The target was endoribonuclease YbeY from a Tissierellia bacterium.

Target sequence: MDILIDSDRKIDALHLSLVCDAVRSVLEIEGLTGEGEVSILFVDDEEIQRLNDEYRGINEVTDVLSFPQFETIEDIRSQVYSVLGDVVINLDRCKEQASLFGHSLQREIAYLTIHSMYHLLGYDHMDPVEKTQMRQKEEKAFALIKGAE

Starting minibinder sequence: MKERRYHYLINDSGRIYLVSDDPEAAEELDEDIEFLPLEETAEEVRERIERRAKGAPRRGRKAKSR

Here is the predicted structure of the unmutated complex.
């Protein structure tokens, strides 16, 4: 699985490595061994607000947006090559969130990447059962990442 | 509208590359990031980077937030 990261600014090697580890953790937990690509975009408040408005009709800044291409993980397993979609991360909001809740920036980046990856794989949290299942998967994936605490 | 100027590729081994046609991009590069001249990358990889430098997120299923 190829990981492509594009940014309007230079990204610290630590943050690139955390995103990579988070993506690969999710793939490992879900047993996805096929070829493909995933796209990560680092943007600022203005750009993510524009994307949120354009794609979701919500003219607000947010910390992350995910753009899935598959309805279910089973659809992904059936592909020879999977373009999983895009994850858009607002690094400035990640810094604010980490400070506000007393978490490391590393923890916030890793968590948002894992959470968004599960959206790309077709998971959601629309009801309490789905929410609990998704959170359990996220916790397992997060446990595989060193340096995210 | 901001231009995406930094293009990173992480391969299956976990190697991190900064892919660019600008040799000044290698200036002050973290030791864990390898500079990869755009001309030395496979054509398929170059095409993916060029699409992404200009592209919006892919339309498909409904976008999700946190």
């Amino acid at each position: 699985m190829d990981i492509l990261i594009d940014s309007d600014r230079k990204i610290d090697a630590l943050h690139l490595s955390l995103v990579c580890d988070a993506v690969r953790s999710v793939l490992e937990i879900e047993g996805l061994t096929g070829e493909g690509e995933v796209s990560i975009l680092f943007v600022d408040d203005e750009e993510i607000q524009r994307l949120n408005d354009e794609y979701r009709g919500i003219n607000e800044v947010t910390d992350v947006l995910s753009f899935p291409q598959f309805e279910t993980i089973e659809d992904i397993r059936s592909q020879v090559y999977s373009v999983l979609g895009d994850v858009v991360i607002n690094l400035d909001r990640c810094k604010e969130q980490a400070s506000l809740f007393g978490h490391s920036l590393q923890r916030e980046i890793a968590y948002l990447t894992i959470h968004s990856m599960y959206h790309l794989l077709g998971y959601d949290h629309m009801d309490p059962v789905e929410k609990t299942q998704m959170r359990q998967k996220e916790e397992k994936a997060f446990a595989l990442i060193k340096g995210a605490e | 509208m901001k231009e995406r100027r930094y293009h990173y590729l992480i391969n299956d081994s976990g190697r991190i590359y900064l892919v660019s046609d600008d040799p000044e991009a290698a200036e002050e590069l973290d030791e864990d990031i390898e500079f990869l001249p755009l001309e030395e990358t496979a054509e398929e990889v170059r095409e993916r980077i060029e699409r992404r430098a200009k592209g919006a997120p892919r339309r498909g299923r409904k976008a999700k937030s946190r």

Every structure and outcome here reflects a computed prediction of the interface rather than a laboratory measurement.

## Candidate 1: positions 9, 30 and 52

Relative to the starting design, the first parent sequence, Leu9Val, Asp30Phe and Arg52Leu together were predicted to leave binding about the same. Binder Leu52 gave up arginine's salt bridges to target Asp6 and Asp86 but lay against Leu4, Asp6 and Ser39. Phe30 removed a negative charge near target Asp12 and rested on Lys10, Ile11 and Asp12, while Val9 lost an already marginal contact. New packing may have offset the lost charge pairing. The mutations were not kept.

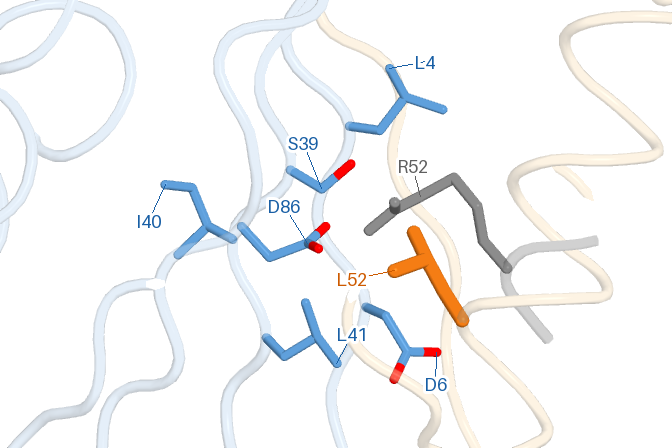
Arg52Leu is shown with the old side chain in gray, the new one in orange, and target residues including Leu4, Asp6, Ser39 and Asp86 in blue. In every panel, a dashed line is a polar contact in that particular model; the text counts only contacts that most of the models share.

## Candidate 2: positions 8 and 56

For the variant with Tyr8Leu and Ala56Leu, binding was expected to be far weaker than the parent's, and it was discarded. Binder Tyr8 had paired its backbone with target Ile5, nestled against Ile5, Ile11 and Leu16, and hydrogen-bonded to the Ile11 backbone. Ala56 had only grazed target Tyr55. The variant could not be placed reliably on the target. Losing tyrosine's ring and hydroxyl seemed the likelier cause, though neither mutation was tested alone.

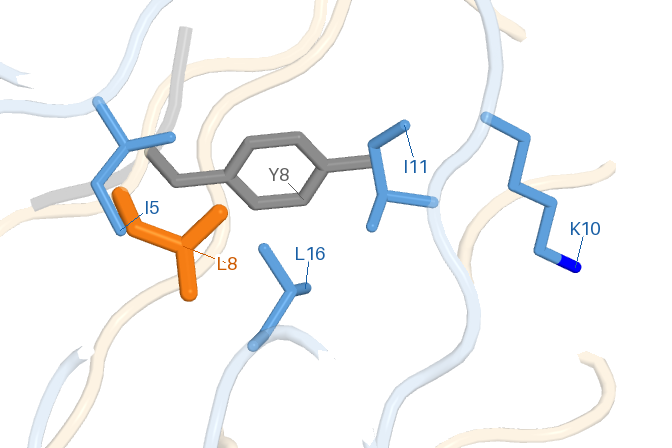
Tyr8Leu is shown with target Ile5, Lys10, Ile11 and Leu16.

## Candidate 3: positions 52 and 66

As a result of Arg52Leu and Arg66Asn, predicted affinity increased, and this became the parent sequence. In the binder's second helix, Leu52 exchanged salt bridges for packing against target Asp6, Ser39 and Leu41. At the C terminus, Asn66 replaced salt bridges to target Asp63 and Glu108 with hydrogen bonds to Asp63 and His115, plausible partners for an amide that can both donate and accept. Binder Arg5 also gained a salt bridge to target Asp6. The gain could not be assigned to either mutation separately.

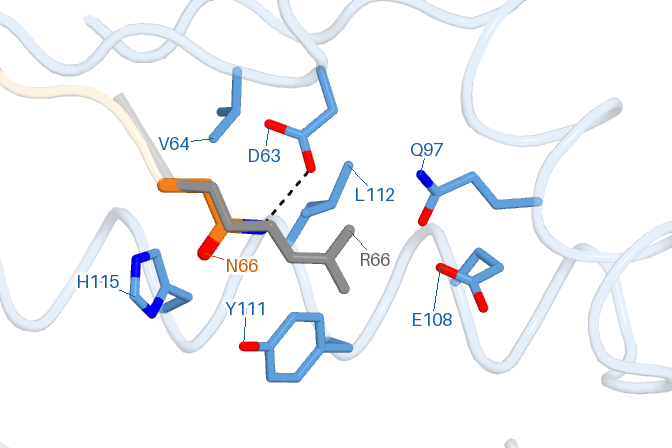
Arg66Asn is shown with target residues including Asp63, Glu108 and His115.

## Candidate 4: positions 57, 59 and 64

Pro57Trp, Arg59Met and Lys64Met were predicted to be jointly neutral, and the parent sequence stood. In the binder's tail, Trp57 kept target Leu51 and Phe67 and reached Leu41 and Val88, but lost the backbone hydrogen bond to Tyr55. Met59 settled against target Tyr55 and Phe67. Met64 retained its backbone pairing with target Ser66 while giving up the salt bridge to Asp124. Added nonpolar contact apparently did no more than balance the polar losses.

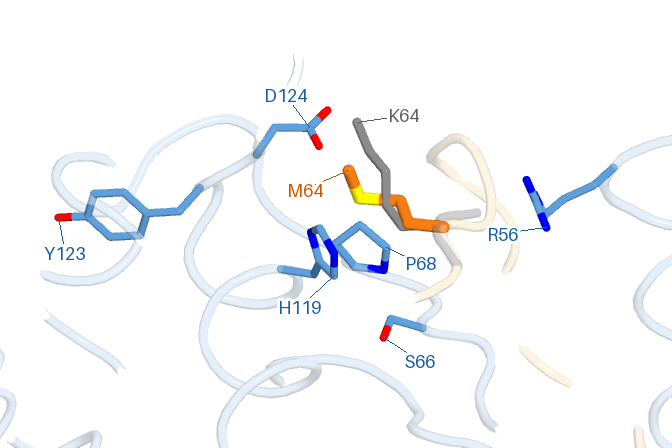
Lys64Met is shown with target residues including Ser66, Pro68, His119 and Asp124.

## Candidate 5: positions 12 and 62

Relative to the parent sequence, a candidate with Asp12Phe and Lys62Arg was modelled as binding about equally and was not kept. Binder Phe12 removed a like charge near target Asp2, but also the hydrogen bond to the Met1 backbone, perhaps an even trade. Arg62, like the lysine before it, only brushed target Ser66 and Pro68.

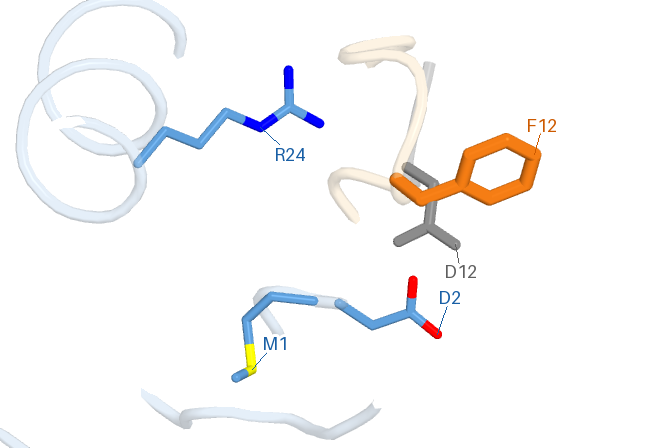
Asp12Phe is shown with target Met1, Asp2 and Arg24.

## Candidate 6: positions 8 and 52

With Tyr8Asp and Leu52Glu, binding was expected to be far weaker than the parent's, and both were dropped. No dependable bound arrangement emerged. Aspartate could hardly replace an aromatic ring against target Ile5, Ile11 and Leu16, and glutamate would bring a negative charge to where leucine had touched target Asp6. Either mismatch could have contributed.

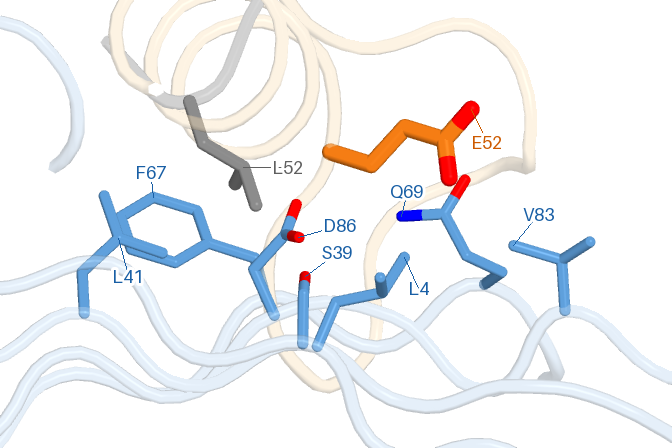
Leu52Glu is shown with the variant laid onto the parent's pose, near target residues including Ser39, Leu41 and Asp86.

## Candidate 7: positions 8, 48 and 54

As a result of Tyr8Lys, Arg48His and Lys54Ala, predicted affinity fell sharply, and the parent sequence was retained. Again the binder found no convincing placement. Its Arg48 had formed a salt bridge with target Glu37, whereas Lys54 had no lasting partner. Leucine, aspartate and lysine at position 8 had now all accompanied large losses, which implicated the missing tyrosine without isolating it.

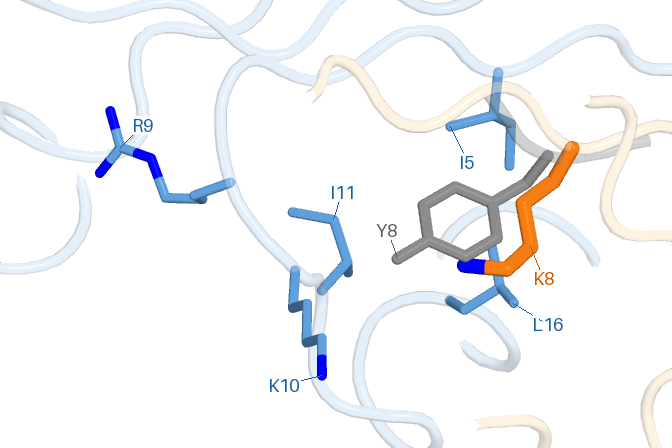
Tyr8Lys is shown with target residues including Ile5, Ile11 and Leu16.

## Candidate 8: positions 52 and 59

Leu52Met with Arg59Asp was predicted to be neutral relative to the parent sequence and was not carried forward. Binder Met52 kept leucine's partners and extended to target Leu4 and Ile5. Asp59 leaned on target Tyr55, which lost its hydrogen bond to the backbone of binder Pro57. Broader contact thus brought no evident net benefit.

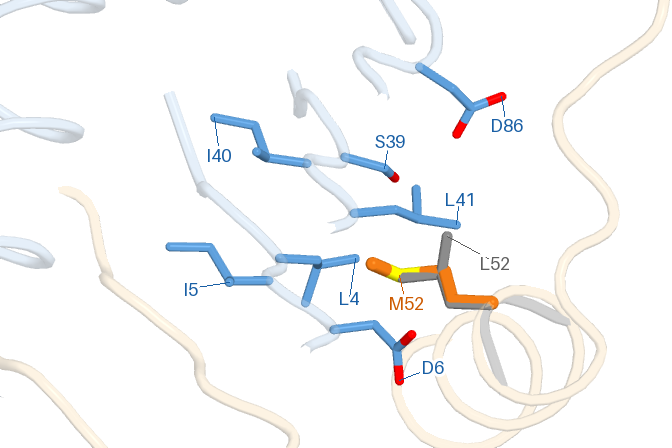
Leu52Met is shown with target residues including Leu4, Ile5, Asp6, Ser39 and Leu41.

## Candidate 9: positions 10 and 66

Relative to the parent sequence, Ile10Val and Asn66Gly left computed binding about the same, and neither was kept. In the binder's first strand, the shorter Val10 still paired with the backbone of target Ile3 and touched Cys20, but no longer reached Leu16. Gly66 hydrogen-bonded through its backbone to target Val64 and His115, suggesting that the main chain could stand in for the terminal side chain.

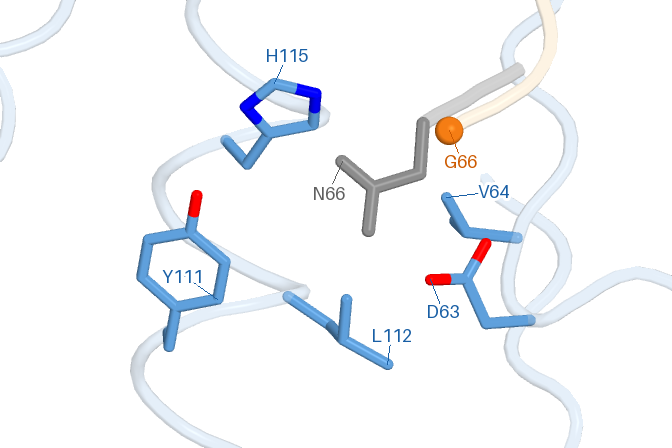
Asn66Gly is shown with target residues including Asp63, Val64 and His115.

## Candidate 10: positions 9 and 13

For the variant with Leu9Glu and Ser13Val, binding was expected to be on par with the parent's, so the parent stayed. Binder Glu9 lay against target Leu4 as leucine had, presumably through its methylene groups. Val13 lost only a glancing contact with target Arg24. Neither position appeared demanding.

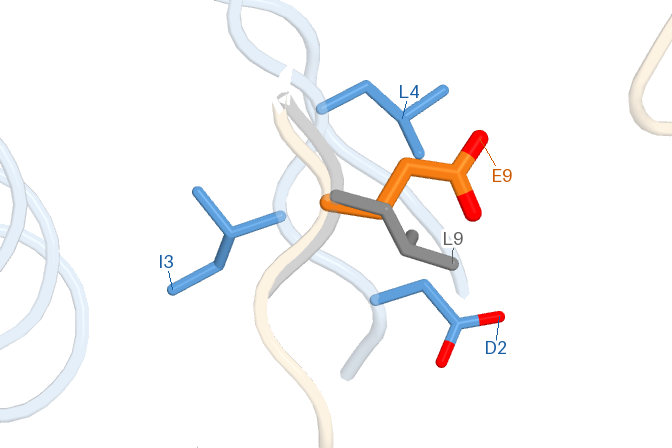
Leu9Glu is shown with target Asp2, Ile3 and Leu4.

## Candidate 11: position 48

As a result of Arg48Ser alone, predicted affinity increased, giving a new parent sequence. The arginine, in the binder's second helix, had rested on target Leu4 and formed a salt bridge with Glu37. Serine hydrogen-bonded to Glu37 instead, while binder Leu52 gained contact with target Leu4, and binder Leu9 with target Asp2. The small side chain may have let neighbouring surfaces fit more closely while still giving the carboxylate a partner.

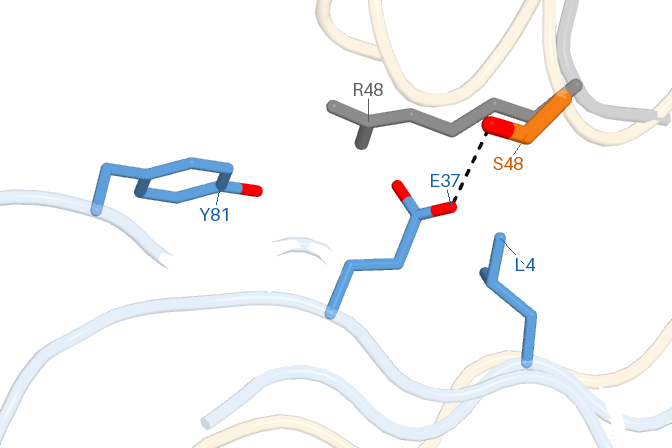
Arg48Ser is shown with target Leu4, Glu37 and Tyr81.

## Candidate 12: positions 30, 63 and 65

Asp30Glu, Ala63Glu and Ser65Ala were together predicted to be neutral against the new parent and were not adopted. Binder Glu30 preserved the hydrogen bond to the backbone of target Ala13, though it approached the like-charged target Asp12. Glu63 kept alanine's contacts with target Arg56 and Phe67. Ala65 lost hydrogen bonds to target Arg56 and His119 and touched Thr62 instead, so those bonds seemed dispensable in this combination.

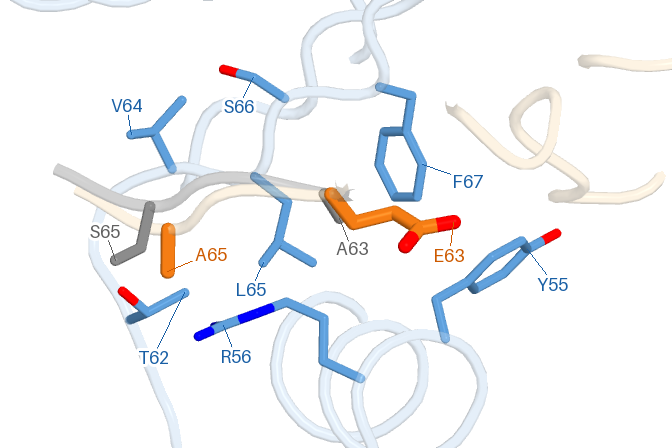
Ser65Ala and Ala63Glu are shown with target residues including Arg56, Thr62 and Phe67.

## Candidate 13: positions 9, 57 and 63

Relative to the parent sequence, a candidate with Leu9Met, Pro57Glu and Ala63Tyr was predicted to bind far worse and was discarded. Binder Pro57 had sat against target Leu51, Tyr55 and Phe67, but Glu57 made no persistent contact. Tyr63 lost alanine's hold on target Arg56 and Phe67, and binder Arg58 lost contacts with target Val83 and Asp86. Met9 still touched target Leu4, so the disruption lay mainly in the tail. A charge facing a nonpolar patch, a bulky ring at position 63, or both may have displaced it.

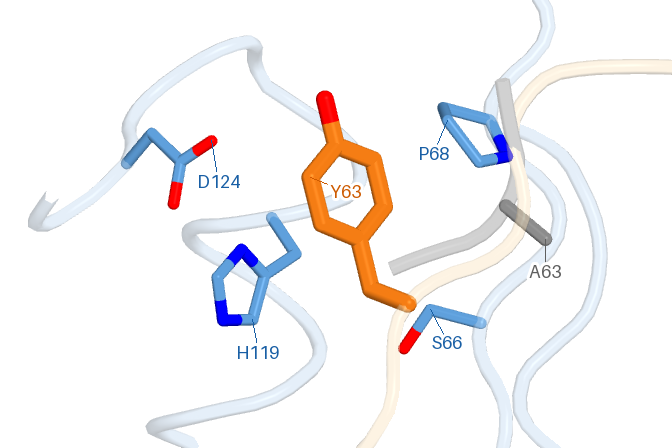
Ala63Tyr is shown with the old binder laid onto the new pose, near target Ser66, Pro68, His119 and Asp124.

## Candidate 14: position 63

For Ala63Glu alone, binding was expected to match the parent's, and the mutation was not kept. Binder Glu63 lay against target Arg56 and Phe67 as alanine had, with no salt bridge to the arginine. The position evidently had room for a longer, flexible side chain but drew no advantage from its charge.

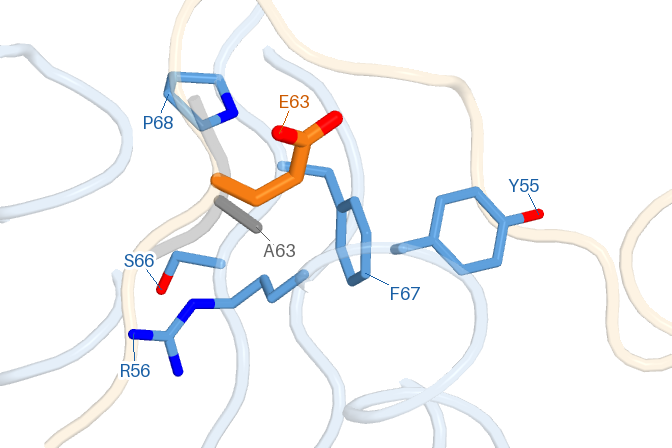
Ala63Glu is shown with target residues including Arg56 and Phe67.

## Candidate 15: positions 65 and 66

With Ser65Ala and Asn66Arg, predicted affinity held, and the parent sequence was unchanged. Binder Ala65 lost the hydrogen bond to target Arg56 but kept its backbone bond to His119. Arg66 recovered the salt bridges to target Asp63 and Glu108 in place of asparagine's hydrogen bonds. That arginine returned without apparent cost cautioned against crediting Asn66 alone for candidate 3.

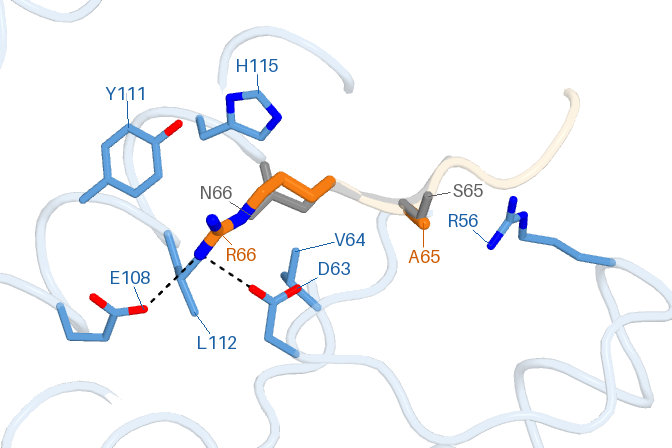
Asn66Arg and Ser65Ala are shown with target residues including Arg56, Asp63, Glu108 and His115.

## Candidate 16: positions 52, 55 and 65

Leu52His, Gly55Val and Ser65Ala were together predicted to be beneficial, and the candidate became the parent sequence. Binder His52 kept the packing against target Leu4, Asp6 and Leu41 and added a hydrogen bond to Ser39, which leucine's side chain could not offer. Val55 exchanged glycine's backbone hydrogen bond to target Arg50 for contact with Glu47. Ala65 again lost the bond to target Arg56. Since Ser65Ala had appeared in neutral candidates, positions 52 and 55 were the likelier sources of the gain, though their shares were unresolved.

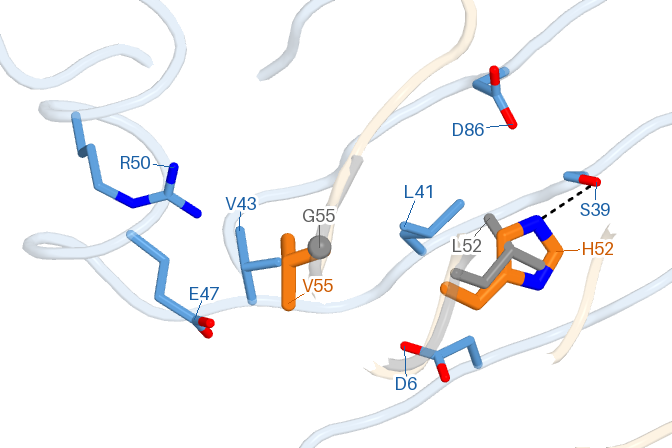
Leu52His and Gly55Val are shown with target residues including Asp6, Ser39, Leu41, Glu47 and Arg50.

## Candidate 17: position 52

Relative to the parent sequence, His52Arg was predicted to weaken binding greatly, so histidine stayed. Binder Arg52 formed a salt bridge with target Asp6 but lost the contact with Leu41 and the hydrogen bond to Ser39. Binder Arg5 lost its own salt bridge to target Asp6, and binder Ser48 its hydrogen bond to target Glu37. In this background, the long, charged side chain seemed to compete with Arg5 and unsettle its neighbours.

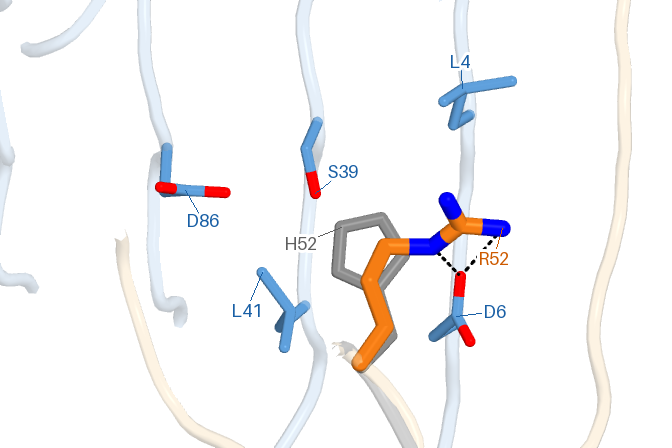
His52Arg is shown with target Leu4, Asp6, Ser39, Leu41 and Asp86.

## The final design and the target's preferences

Candidate 16 was the best design overall. It carried Arg48Ser, Arg52His, Gly55Val, Ser65Ala and Arg66Asn, had a confidently modelled interface, and was predicted to bind far better than the starting design.

Final sequence: MKERRYHYLINDSGRIYLVSDDPEAAEELDEDIEFLPLEETAEEVRESIERHAKVAPRRGRKAKAN

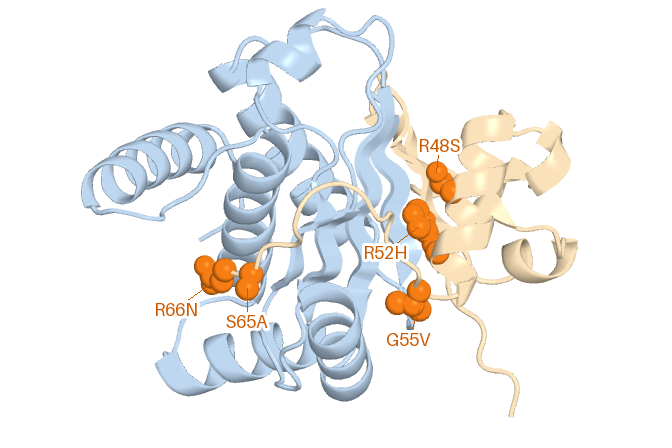
The whole final complex is shown with the target in pale blue, the binder in pale orange, and side chains that differ from the start as orange spheres.

The predictions favored a binder whose first strand paired, through Tyr6, Tyr8 and Ile10, with the backbone of target Ser7, Ile5 and Ile3. Binder Tyr8 appeared to be the anchor, offering a ring to target Ile5, Ile11 and Leu16 and a hydroxyl to the Ile11 backbone. In the second helix, they favored a small hydrogen-bonding serine at position 48, facing target Glu37, and histidine at position 52, able both to pack against target Leu4 and Leu41 and to bond with Ser39.

In the tail, they favored a nonpolar residue at position 57, proline or tryptophan, against target Leu51 and Phe67, with valine at position 55 a possible further asset. Binder Arg58, Arg61 and Lys64 held the tail through backbone hydrogen bonds to target Asp86, Pro68 and Ser66, while positions 9, 30, 59, 65 and 66 tolerated varied side chains.

The clearest choice to avoid was arginine at position 48 or 52, where single mutations favored a smaller polar residue despite arginine's salt bridges. Less certainly, because these changes came only in combination, the predictions also argued against replacing Tyr8, placing glutamate at position 52 or 57, or putting tyrosine at position 63.